# Editing a nanobody against a DUF6922 protein

The target was a DUF6922 domain-containing protein from Bacteroidota.

Target sequence: MQHDSGILSQFSKHLFWDIDTFELDINVHAKFIISKVIQYGNYTDWKLLVKCYGINLIVKNAQKIRELDKRTASFLAIIGEVPKASFLCYSTKPSTPKHWGF

Starting nanobody, numbered sequentially along its chain: QVQLVESGGGLVQAGGSLKVSCAASGRTVSDYTVAWFRQAPGKEREFVSGIYWAGFTLYADSVKGRFTISRDNTKNTVSLQMDSLKPEDTAVYYCAANDRINLAYLDPKHMEYWGQGTQVTVSS

Here is the predicted structure of the unmutated complex.
Amino acid sequence: MQHDSGILSQFSKHLFWDIDTFELDINVHAKFIISKVIQYGNYTDWKLLVKCYGINLIVKNAQKIRELDKRTASFLAIIGEVPKASFLCYSTKPSTPKHWGF
Amino acid sequence: QVQLVESGGGLVQAGGSLKVSCAASGRTVSDYTVAWFRQAPGKEREFVSGIYWAGFTLYADSVKGRFTISRDNTKNTVSLQMDSLKPEDTAVYYCAANDRINLAYLDPKHMEYWGQGTQVTVSS
């Protein structure tokens, strides 16, 4: 039996409080996990996220978070070496928000 | 857990300078966003300046160009150099910290750790 359930347990418990983490897969649900850590995680969660996915994948997924704090996006743009304008949270025409229920 | 202790407050004349410092123990300040908030009599606690765990600095518009936040990892301290002080800067200055990645949580109700506060009084 494989190790992705072990690594998911290392993230802060509050990130996945409303779902059964038994149903999460580190590879299949990367977008969801990255979004939860970026929006609700702490520094320890960030270090683990970088170990799991690397900066480039993290930033690519964070670019699609419309409700992300712009200052947080600015930090991610710098470390990912991408323009701030590539983040949807800098859009001047907001789209319908995603459902927050996951 | 991190414990925060402020120092350096006092009385200063308008136009003067003062440095307040926040000494941390228990954990390394570079694992946290550390921020200064202030509260004047009859007002709510407001953000002044912060230093993100990755080293980026943040300032309220009212203090930009006059205040400078810095971090010293060897002393495990965060300091706020306050220049060109005005009577409206009079407040209790609080050091606070959280370890959140998302800067949307940089406000009083989401800070996990607080110092006791240090009084800064600017006379005209």

Every structure and outcome below was computed, by predicting complexes and comparing their interfaces, and none was measured.

## CDR2 and CDR3 against the target's helices

As a variant of the starting nanobody, Tyr52Asn+Ile101Asn was predicted to be a far weaker binder. In CDR2, Tyr52 had rested against target Phe75. In CDR3, Ile101 had nestled among target Val37, Asn42 and Trp46, its backbone hydrogen-bonded to that of target Gly41. The candidate could not be placed reliably on the target. Small, polar asparagines may have covered these largely nonpolar surfaces poorly, but the edits' effects could not be separated.

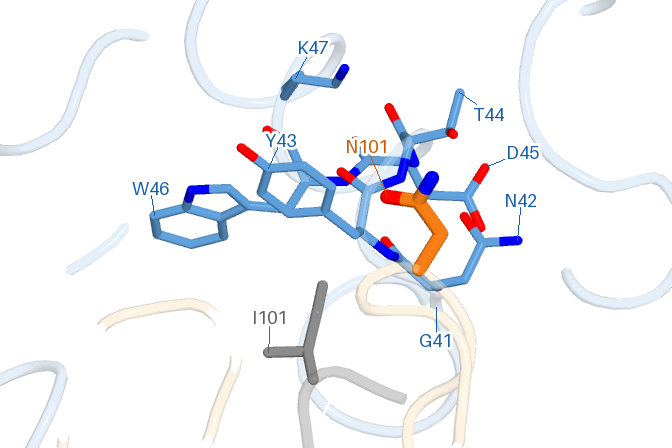
Ile101Asn overlaid on the earlier design's pose, with the old side chain gray, the new one orange, and target residues including Gly41, Asn42 and Trp46 blue. The close-ups each come from a single predicted structure, whose polar contacts are dashed; a bond that most other predictions lack is treated as absent in the text.

## The rim near target Tyr40 and Tyr43

The Tyr105Trp variant, modelled in complex with the target, was seemingly a weaker binder. Tyr105 in CDR3 had only grazed target Gln39 and Tyr40, whereas the tryptophan lay against Tyr40 and hydrogen-bonded to the Gln39 backbone. These closer contacts did not explain the decline, and the edit was dropped.

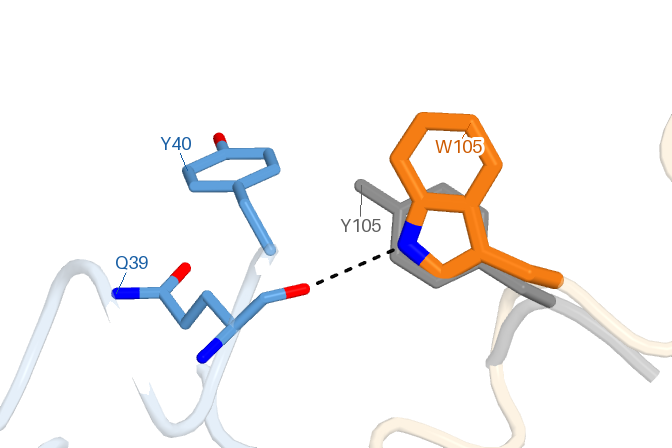
Tyr105Trp beside target Gln39 and Tyr40.

Applied to the starting nanobody, Asp31Glu was predicted to favor binding, and this candidate became the parent sequence for further edits. The change kept a negative charge in CDR1 while lengthening the side chain by one carbon. Both residues merely brushed target Tyr43, so the contacts offered no clear reason for the gain.

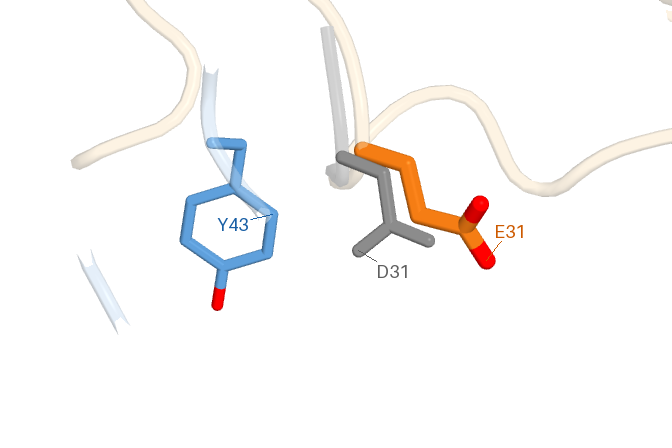
Asp31Glu beside target Tyr43.

## CDR3 and its neighbors, from target Gln39 to Phe75

According to the structural model, Asn102Gln+Leu106Phe greatly decreased binding relative to the parent sequence. The binder's Asn102 had sat against target Gln39, hydrogen-bonding to its backbone and to target Thr72, while Leu106 had only skimmed target Arg71 and Phe102. No dependable complex emerged for the candidate. Glutamine's extra length could have pushed the amide past its partners, although the bulkier phenylalanine might also have contributed.

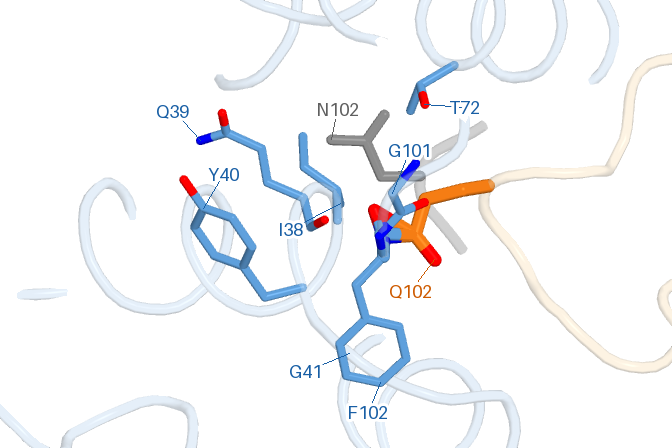
Asn102Gln among target residues including Gln39, Thr72 and Phe102.

The model's output for Asp99Glu+Tyr105Leu was severely impaired binding. The binder's Asp99 had leaned on target Asn42 and shared a backbone hydrogen bond with target Tyr43, whereas Tyr105 had been peripheral. With both replaced, the nanobody's position was uncertain. A longer side chain at 99 may have disturbed the close backbone pairing, but neither edit was tested alone.

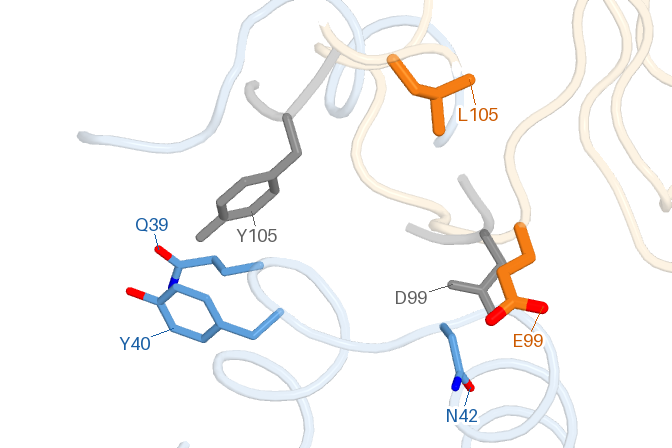
Asp99Glu+Tyr105Leu with target Gln39, Tyr40 and Asn42.

As a variant of the parent sequence, Arg100Ser+Ile101Tyr was a much weaker binder in the prediction. The binder's Arg100 had made only glancing contact with target Tyr40, Gly41 and Asn42, while Ile101 had fitted against target Val37, Gly41, Asn42 and Trp46. The candidate gave no trustworthy arrangement to inspect, but the old contacts made position 101 the likelier source of trouble.

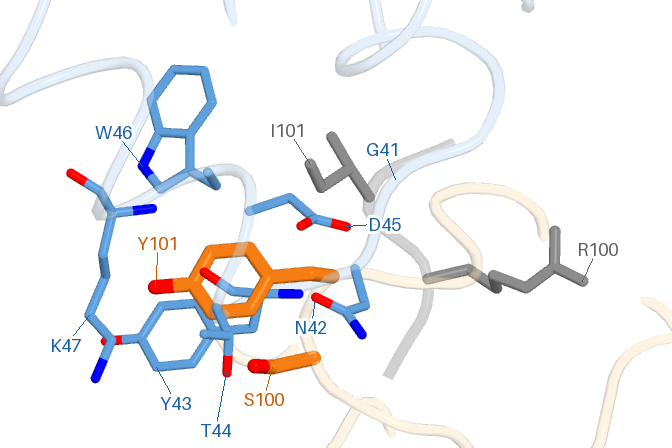
Arg100Ser+Ile101Tyr superimposed on the parent's pose, near target Gly41, Asn42 and Trp46.

The Ile101Tyr variant, modelled with Arg100 left intact, also appeared to bind far more weakly than the parent sequence. It too lacked a convincing placement, so this edit alone was enough for a large loss. Tyrosine's long, flat ring and polar hydroxyl probably did not suit the space by target Val37 and Trp46 that the compact, branched isoleucine had filled.

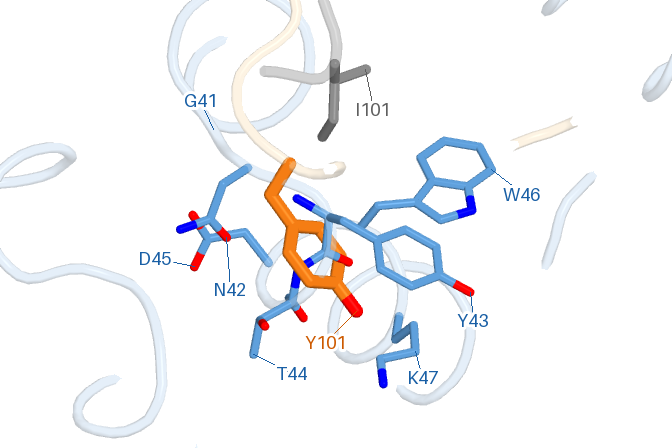
Ile101Tyr laid onto the parent's pose, near target Gly41, Asn42 and Trp46.

Applied to the parent sequence, Ile101Gln+Asp107Leu strongly disfavored predicted binding. The binder's Asp107 had scarcely reached target Phe102, in contrast to the closely packed Ile101, and the new contacts could not be established. A polar amide was plausibly a poor substitute for isoleucine's hydrocarbon, though losing the charge at 107 could also have mattered.

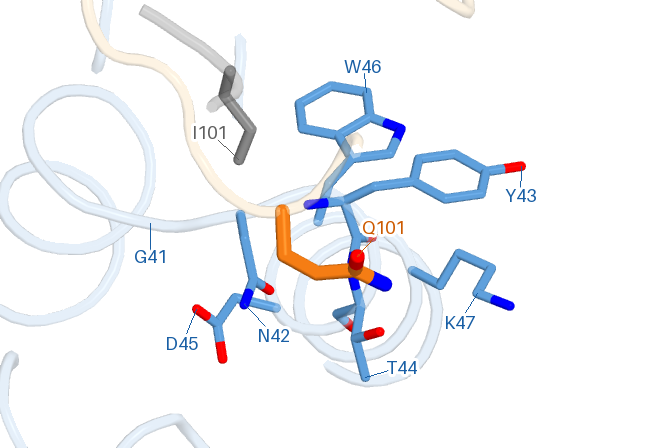
Ile101Gln overlaid on the parent's pose, with target residues including Gly41, Asn42 and Trp46.

According to the structural model, Leu103Tyr sharply decreased binding. The binder's Leu103 had lain along target Arg71, with its backbone hydrogen-bonded to target Arg71 and Thr72. The tyrosine candidate had no well-defined binding position. Although backbone bonds can in principle survive a substitution, the larger ring may have kept the loop from sitting where they could form.

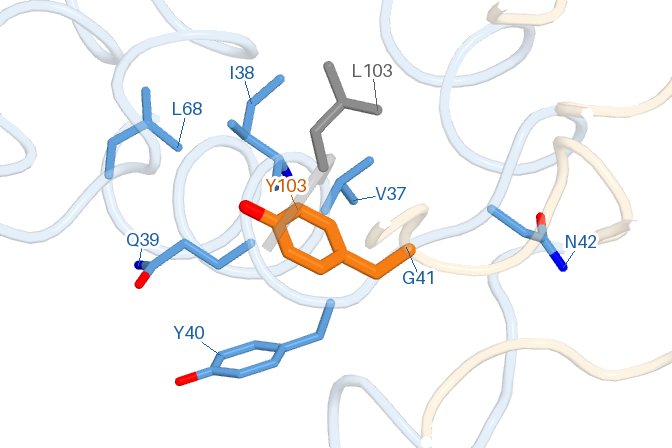
Leu103Tyr superimposed on the parent's pose, with target Val37 through Asn42 and Leu68.

For Ala54Tyr+Ile101His, the model returned greatly impaired binding. The small Ala54 in CDR2 had touched target Phe75, and Ile101 had occupied its site by target Trp46. Where the replacements sat remained unresolved. Tyrosine could have crowded Phe75, histidine's polar ring could have been a poor match for the isoleucine site, or both.

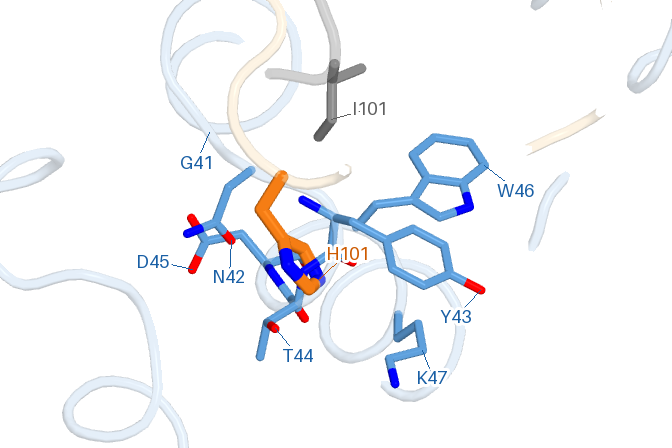
Ile101His laid onto the parent's pose, near target Gly41, Asn42 and Trp46.

As a variant of the parent sequence, Leu103Asn was expected to be a far weaker binder. The contacts with target Arg71 and Thr72 gave way to an uncertain complex. Asparagine is close to leucine in size but polar, so bulk alone could not account for both losses at this position. Together they suggested a need for a medium-sized nonpolar side chain against the hydrocarbon stem of target Arg71.

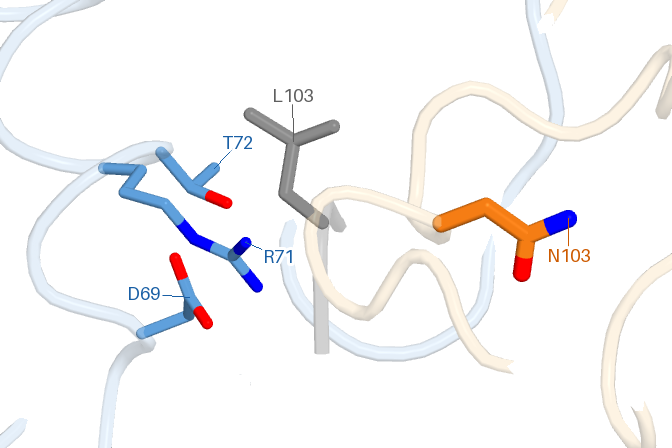
Leu103Asn overlaid on the parent's pose, beside target Asp69, Arg71 and Thr72.

## CDR2 at target Tyr43 and Trp46

The Trp53Phe variant, modelled with the target, was seemingly a stronger binder, and the edit joined Asp31Glu in the parent sequence. Like tryptophan, phenylalanine pressed against target Tyr43 and Trp46. Elsewhere, the binder's Ile101 gained contact with target Ile38. The smaller ring may have preserved the aromatic packing while letting CDR3 settle more snugly.

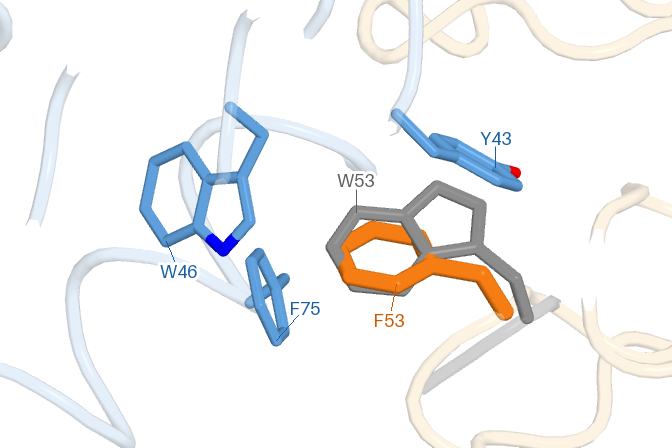
Trp53Phe with target Tyr43, Trp46 and Phe75.

## CDR3 between target Gln39 and Thr72

Applied to this parent sequence, Asn102Val was predicted to disfavor binding heavily. The binder's asparagine had bridged the target's Gln39 backbone and Thr72 through hydrogen bonds, which a valine side chain cannot make, and the candidate found no reliable fit. Read alongside the earlier candidate containing Asn102Gln, this suggested that both polarity and reach mattered here.

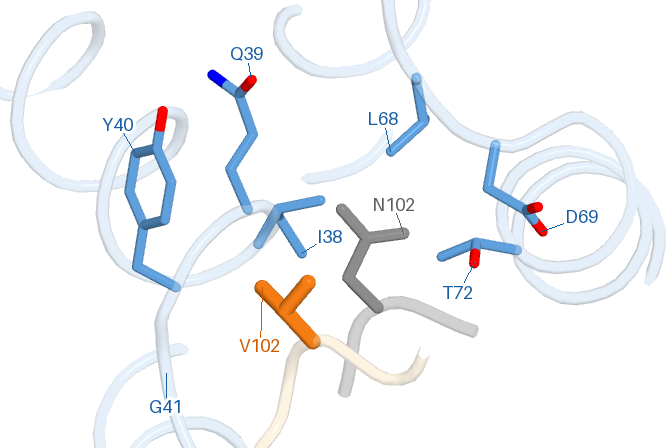
Asn102Val superimposed on the parent's pose, among target residues including Gln39 and Thr72.

## CDR1 and CDR2 around target Phe75 and Tyr43

According to the structural model, Tyr32Phe+Tyr52Gln increased binding, and both edits entered the parent sequence. Binder position 32 made no consistent target contact with either ring. Gln52 still lay against target Phe75, as tyrosine had, and the binder's Phe56 gained contact with target Ser74. An aromatic ring at 52 was therefore dispensable in this setting. The loops may have adjusted favorably, but neither edit could be credited alone.

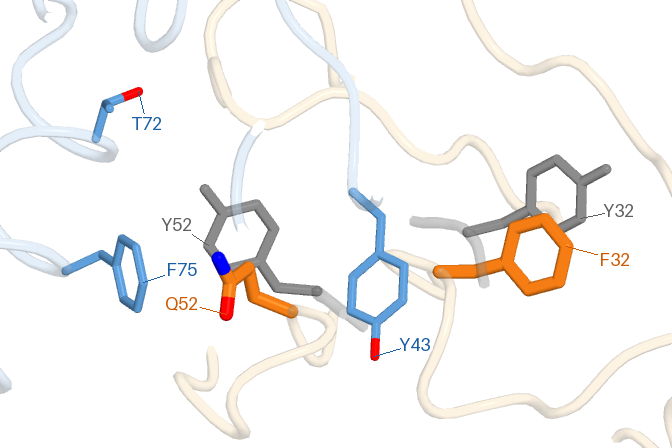
Tyr32Phe+Tyr52Gln with target Tyr43, Thr72 and Phe75.

The model's output for Phe56Gly was impaired binding compared with the updated parent sequence. Phe56 in CDR2 had covered Ser74, Phe75 and Ile78 on a target helix, whereas glycine kept no lasting contact. Removing the ring probably left that mostly hydrophobic patch exposed and may also have loosened the loop, and phenylalanine was retained.

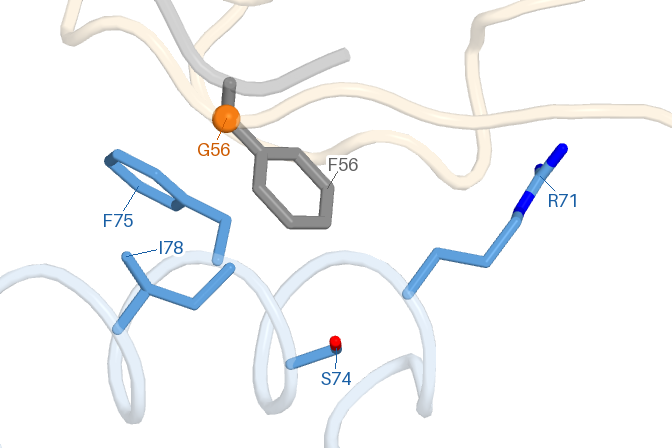
Phe56Gly near target Arg71, Ser74, Phe75 and Ile78.

As a variant of the parent sequence, Glu31Lys was predicted to be about as effective a binder, and it was not adopted. By this stage the binder's Glu31 rested against target Tyr43, and lysine did the same. The tolerance of reversed charge suggested that side-chain length mattered more here, consistent with the earlier gain from Asp31Glu.

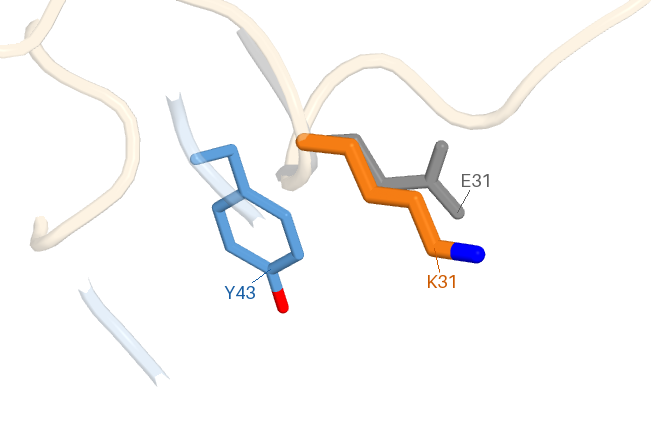
Glu31Lys beside target Tyr43.

## The interface as a whole

The best design carried Asp31Glu+Tyr32Phe+Tyr52Gln+Trp53Phe. Its interface was modelled with confidence, and its predicted binding was far better than the starting nanobody's.

Final sequence: QVQLVESGGGLVQAGGSLKVSCAASGRTVSEFTVAWFRQAPGKEREFVSGIQFAGFTLYADSVKGRFTISRDNTKNTVSLQMDSLKPEDTAVYYCAANDRINLAYLDPKHMEYWGQGTQVTVSS

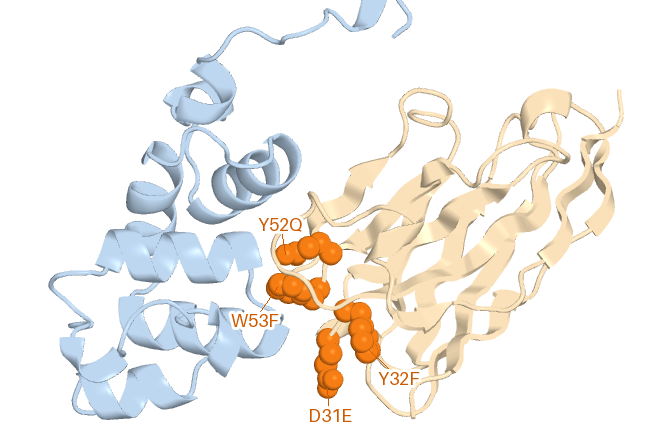
The whole final complex, with the target pale blue, the binder pale orange and the side chains that differ from the start as orange spheres.

Against this target, the predictions favored preserving the binder's CDR3 core: a branched, nonpolar Ile101 against target Val37, Ile38 and Trp46, a short, hydrogen-bonding Asn102 between target Gln39 and Thr72, and an aliphatic Leu103 along target Arg71. Every candidate that altered one of these fared far worse, which argued against aromatic or polar replacements at 101 and 103 and nonpolar or longer ones at 102, though several were tested only in pairs. The case for keeping the binder's Asp99 likewise rested on a paired edit.

The predicted gains came from CDR1 and CDR2. There the model favored phenylalanine over tryptophan at 53, a retained ring at 56 to cover target Phe75 and Ile78, Phe32 together with Gln52, and a long side chain of either charge at 31. It disfavored glycine at 56 and, back in CDR3, tryptophan at 105, where added contacts did not translate into better predicted binding.